Student: The target is a monooxygenase from Alphaproteobacteria.

Target sequence: MCHARCSRRCRAGEGEPTMSQTVVTVTYRLRVPVEAFRARARAVAERIAETPGLAWKIWGLEPETGEGTSLYLFRDAGSAAAFASGPVLAALRDGPAERVEIRLAPVEAGLSAVTRAASALA

Starting binder: EIIIKGVTFEELKELVKEKLREEGLDEYEEDADELMEKMFEEMKHMNLENESVDQIVEQVVLATLIYAQ

Tutor: Every structure and binding effect we discuss is computed, not measured.

Student: What does I66K+Y67N do to the starting binder?

Tutor: It is predicted to weaken binding greatly. Binder I66, in helix 3, sits against a nonpolar patch of target V44, A91, L92 and P96, while Y67 meets target D94 and G95. The mutant cannot be placed reliably on the target. Burying a charged lysine is a plausible cost, but losing the tyrosine may matter too. The start remains the working design.

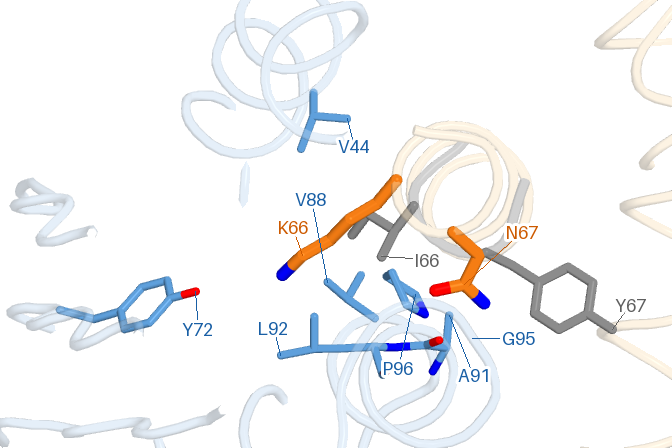
I66K+Y67N overlaid on the starting pose near target V44, A91, L92 and P96, with old side chains gray, new ones orange and target residues blue. Only one of the repeated predictions is pictured each time, with dashes for its possible hydrogen bonds; some don't hold up in repeat predictions, and the text doesn't count them.

Student: And L35K, in binder helix 2?

Tutor: Predicted affinity is lower. The leucine rests against target A91, whereas the lysine finds no lasting partner. Binder K38 gains a salt bridge to target D94, but that apparently cannot replace the nonpolar contact.

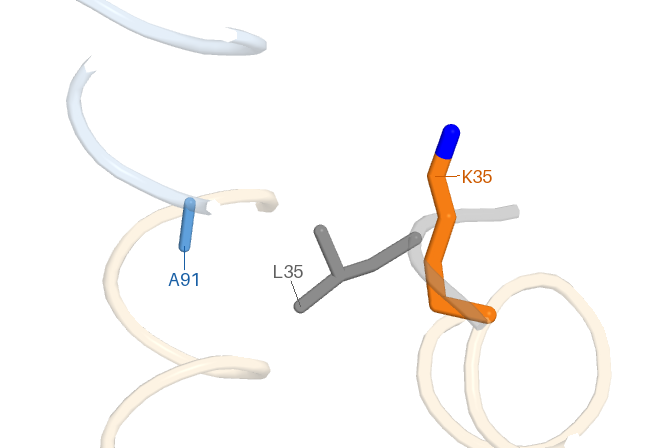
L35K beside target A91.

Student: What about E58W+L62F?

Tutor: That is computed to be highly unfavorable. Binder E58 forms a salt bridge with target R47, and L62 nestles among target V44, R47, I48 and V88. The mutant has no dependable bound arrangement, so lost charge pairing and crowding are only possible explanations.

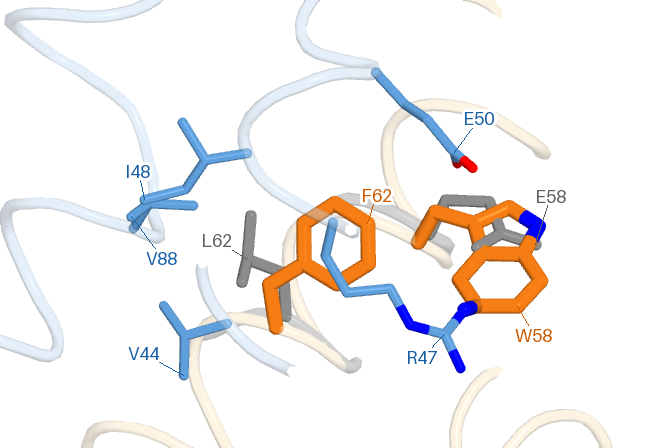
E58W+L62F near target V44, R47, I48 and V88.

Student: Suppose the pair is L62F+L65A.

Tutor: Predicted affinity is much lower, and again the binder's placement is uncertain. Besides putting a ring at 62, this shortens binder L65, which lay along target R47. This mutant cannot separate the two effects.

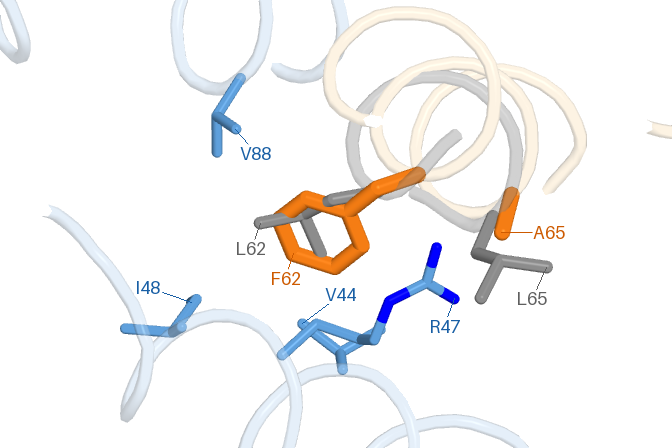
L62F+L65A with target V44, R47, I48 and V88.

Student: How does N47F+Q59F fare?

Tutor: It is predicted to impair binding severely. Binder N47, in a loop, only grazes target A82 and S85, as Q59 does target P87 and V88. Afterwards, F47 has no persistent partner and F59 reaches target P52. These contacts do not explain so large a loss.

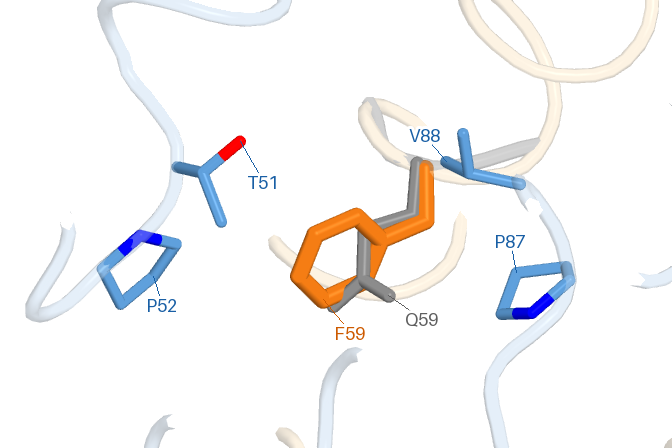
Q59F among target T51, P52, P87 and V88.

Student: And A63L+A68T?

Tutor: The pair is computed to be unfavorable. Binder residue 63 keeps target P87 and adds V88, while residue 68 retains its backbone hydrogen bond to target R40. However, binder L35 and M39 lose target A91 and P87, and binder E23 approaches the similarly charged target E46. The added bulk may shift how the helices sit.

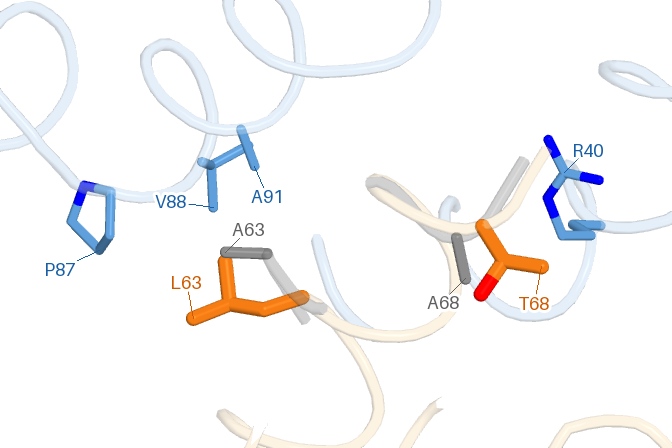
A63L+A68T with target R40, P87, V88 and A91.

Student: What happens with V60F?

Tutor: It is predicted to strengthen binding. The valine, in binder helix 3, makes no sustained contact, but phenylalanine reaches target P87. An aromatic face suits proline's ring, which probably explains the gain. This mutant becomes the working design.

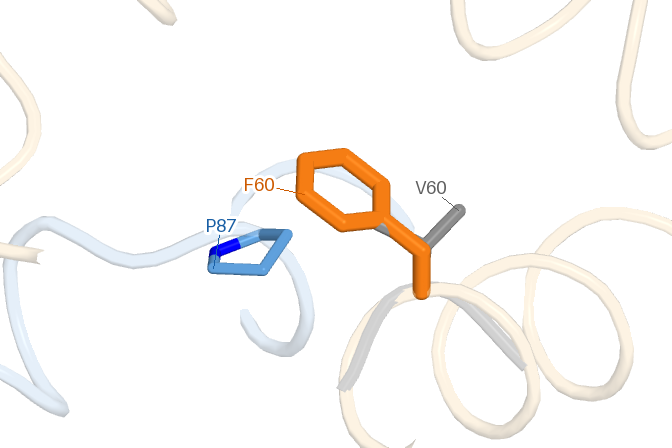
V60F beside target P87.

Student: What if L62F alone is added to that?

Tutor: Predicted affinity is far lower. Phenylalanine meets the same target residues as leucine: V44, R47, I48 and V88. The partners alone give no explanation, but I infer that the rigid ring fits poorly among them. It may also have hurt both earlier pairs containing it.

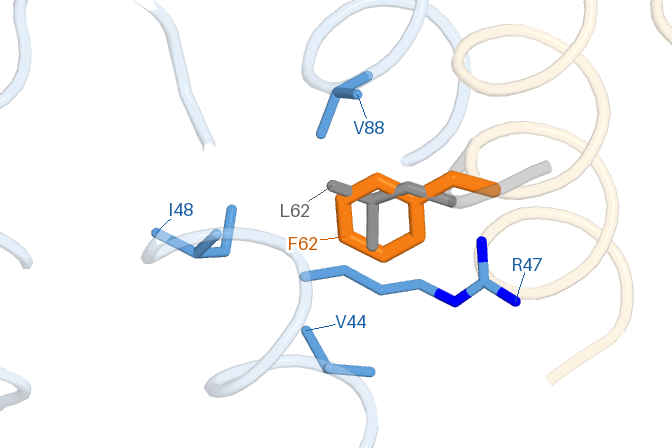
L62F amid target V44, R47, I48 and V88.

Student: How about N47K+L62I?

Tutor: Together they are predicted to improve binding. Binder residue 47 trades a contact with target A82 for a backbone hydrogen bond to S85. Binder I62 keeps target R47, I48 and V88 but leaves V44. Binder V61 replaces L65 against target R47, and binder K38 and Q55 reach target D94 and P52. The interface seems to settle differently, though this mutant alone cannot assign credit. Both edits join the working design.

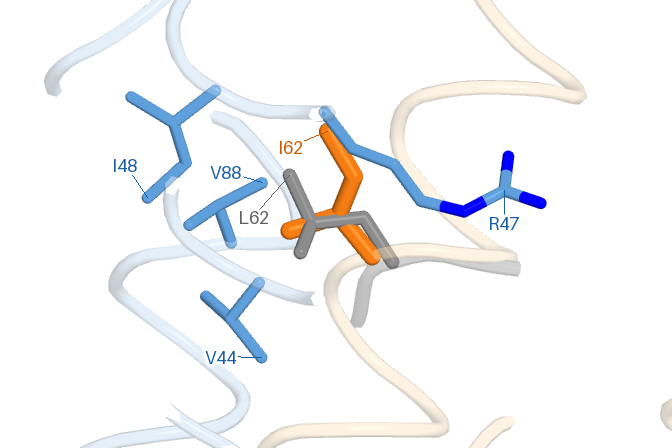
L62I amid target V44, R47, I48 and V88.

Student: What does M46L do in the binder's loop?

Tutor: It is predicted to weaken binding. Methionine spans target G86 and P87, while leucine reaches only G86. Binder K38 also loses its hold on target D94, including a hydrogen bond to that backbone. Methionine's length and flexibility probably suit this spot.

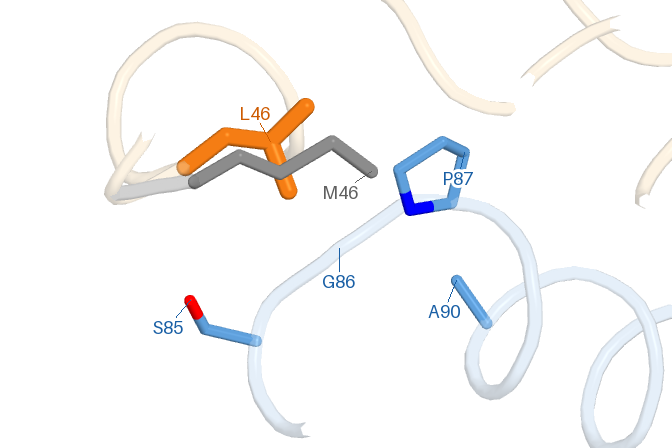
M46L near target S85, G86, P87 and A90.

Student: And I66W?

Tutor: Predicted affinity is about the same. Tryptophan keeps target V44 and A91, gives up L92 and P96, and adds F37, R40, A41, W59 and V88. Meanwhile, binder Y28, K38 and V61 lose interactions with target R40, D94 and R47, respectively. Gains and losses may cancel, and the working design keeps I66.

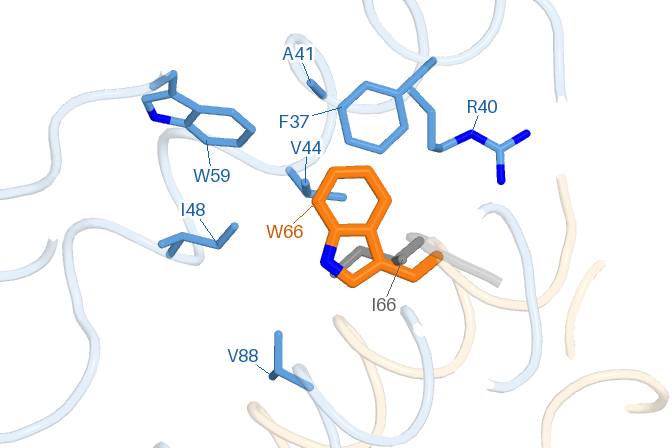
I66W among target F37, R40, V44, W59 and V88.

Student: What comes of M46Y+I62E?

Tutor: It is computed to be very unfavorable. Binder Y46 keeps target G86 and P87 and adds S85, while E62 stays against target R47, I48 and V88. Binder K38 and M39 lose target D94 and A91. The glutamate forms no salt bridge with the arginine, so its charge may be costly among nonpolar neighbors, although the tyrosine could share the blame.

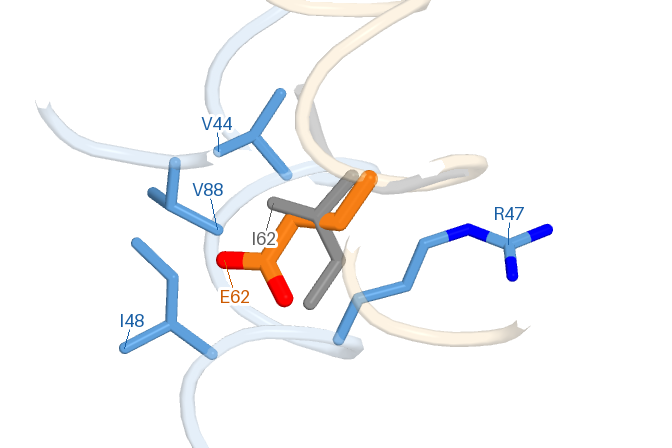
I62E amid target V44, R47, I48 and V88.

Student: And Q55M, in binder helix 3?

Tutor: It is computed to be roughly neutral. Either side chain lies against target P52, suggesting that this contact does not need the amide. Binder K47 loses its backbone hydrogen bond to target S85 with little apparent consequence. Q55 stays.

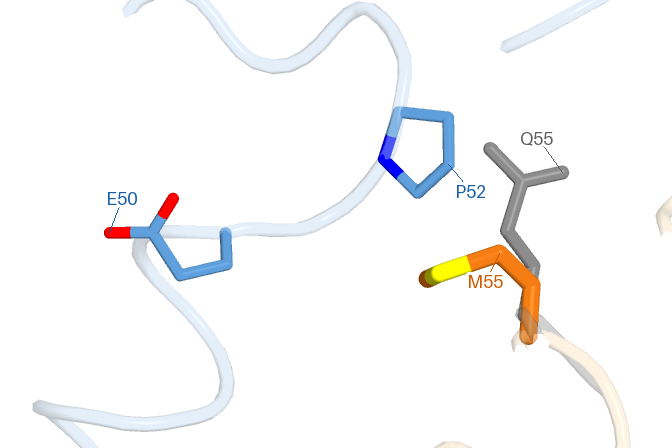
Q55M near target E50 and P52.

Student: What about the reversal K47N?

Tutor: Predicted affinity hardly changes. The backbone hydrogen bond to target S85 disappears, and asparagine just brushes target A82 and S85. Since I62 is still present, this points to L62I as the main contributor in N47K+L62I. The working design retains K47.

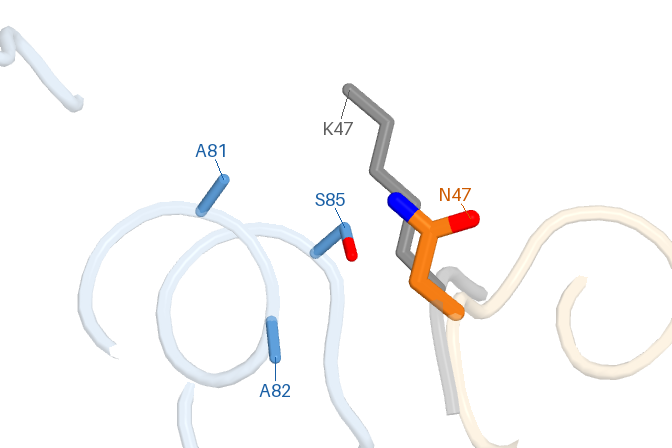
K47N beside target A81, A82 and S85.

Student: How does V61D turn out?

Tutor: It is predicted to weaken binding drastically. Binder V61 leans on target R47, and with aspartate no trustworthy complex emerges. You might expect a salt bridge, but arginine also has a nonpolar stem, which valine may cover. Aspartate could also destabilize helix 3.

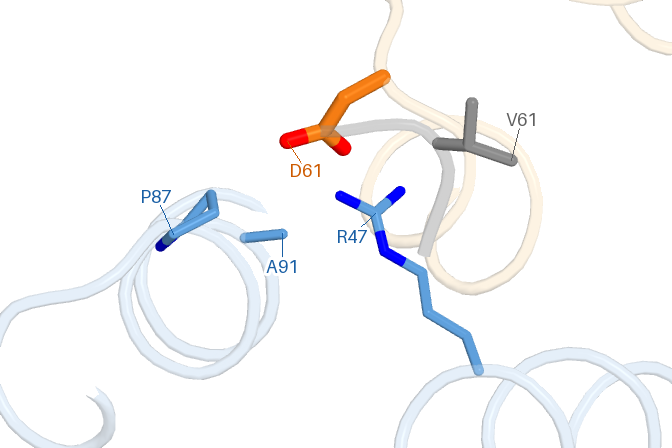
V61D with target R47, P87 and A91.

Student: And Y28Q, in binder helix 2?

Tutor: Predicted binding is essentially unchanged. The tyrosine touches and hydrogen bonds to target R40, while glutamine has no regular partner. Those interactions therefore seem dispensable, though the working design keeps Y28.

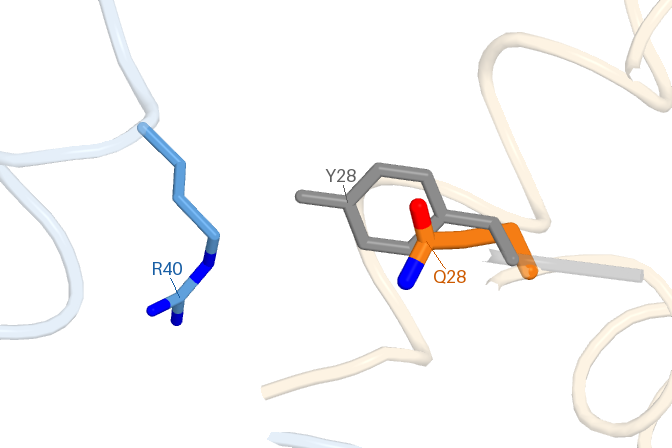
Y28Q beside target R40.

Student: What does I66F give?

Tutor: Lower predicted affinity. Phenylalanine retains target V44 and L92 and exchanges A91 and P96 for F37, W59 and V88. Size alone cannot be the reason, because the larger tryptophan is tolerated. Shape may matter, or the contact with target A91, which isoleucine and tryptophan both make.

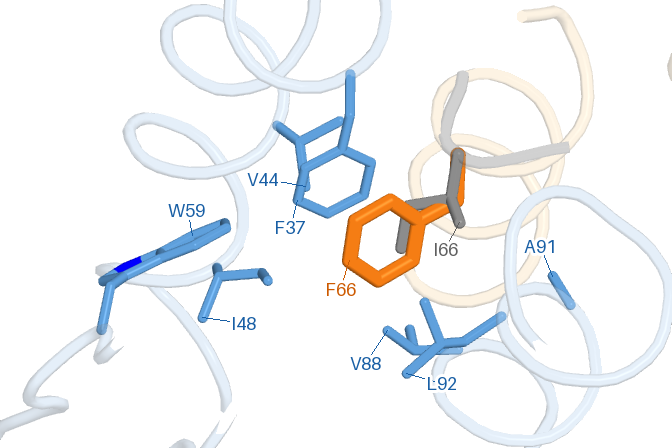
I66F among target F37, V44, W59, V88, A91 and L92.

Student: And L35Y?

Tutor: It is predicted to impair binding. Tyrosine keeps leucine's contact with target A91, adds P87 and hydrogen bonds to the backbone of both. Yet binder K38 loses target D94, and binder M39 loses target P87. The ring seems to make its contacts at its neighbors' expense.

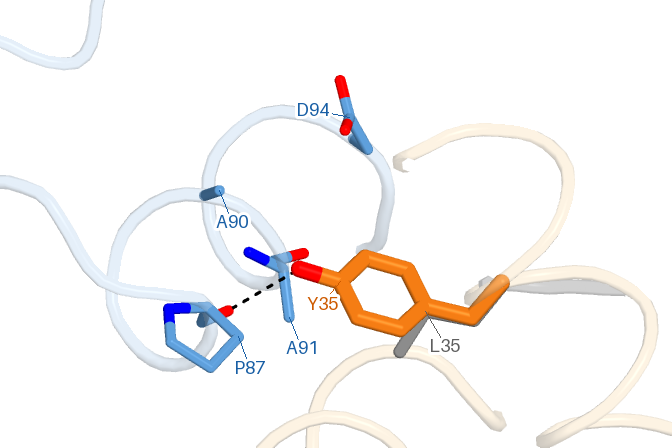
L35Y near target P87, A90, A91 and D94.

Student: What about E51L, in the binder's loop?

Tutor: Predicted affinity is higher. Glutamate touches target A82, whereas leucine bridges A82 and P52, and binder Q59 now settles against target V88. An uncharged, hydrophobic side chain plausibly suits these nonpolar partners better. The edit enters the working design.

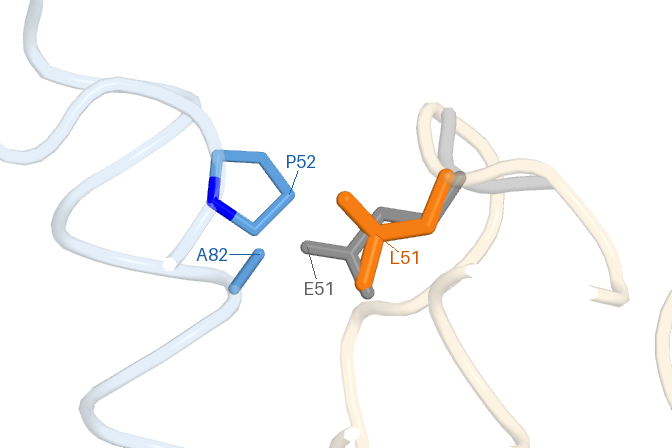
E51L with target P52 and A82.

Student: Which design is best overall?

Tutor: The one carrying N47K+E51L+V60F+L62I, whose predicted affinity is far higher than the start's and whose interface is modelled with confidence.

Final binder: EIIIKGVTFEELKELVKEKLREEGLDEYEEDADELMEKMFEEMKHMKLENLSVDQIVEQFVIATLIYAQ

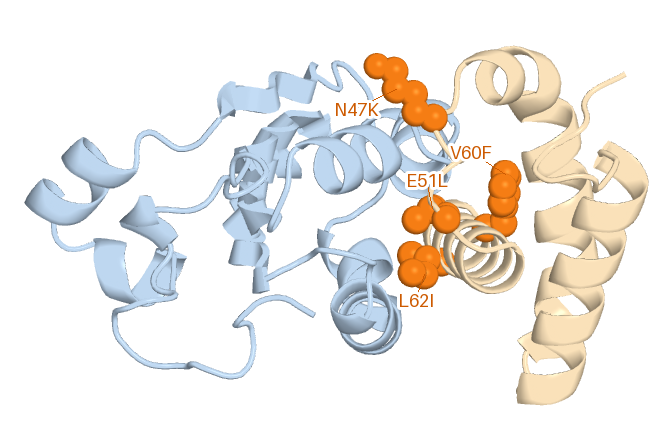
The whole final complex, with the target pale blue, the binder pale orange and the side chains of N47K+E51L+V60F+L62I as orange spheres.

Student: So what does this target want from a binder?

Tutor: The predictions favor a closely fitted nonpolar face on binder helix 3. That means isoleucine at 62 against target R47, I48 and V88, phenylalanine at 60 on target P87, and valine at 61 beside target R47. At 66, isoleucine suits target V44, A91, L92 and P96, with tryptophan tolerated.

Around that core, they favor binder L35 on target A91, flexible M46 across target G86 and P87, and L51 between target P52 and A82. Binder E23 and E58 pair with target R47, though neither is tested alone. Binder positions 28, 47 and 55 accept the alternatives tried.

They argue against phenylalanine at 62 or 66, lysine or tyrosine at 35, leucine at 46 and aspartate at 61. Charges at 62 and 66 also look risky, though that evidence comes from paired edits. Overall, the predictions favor side chains that cover nonpolar target surface while letting their neighbors stay in place.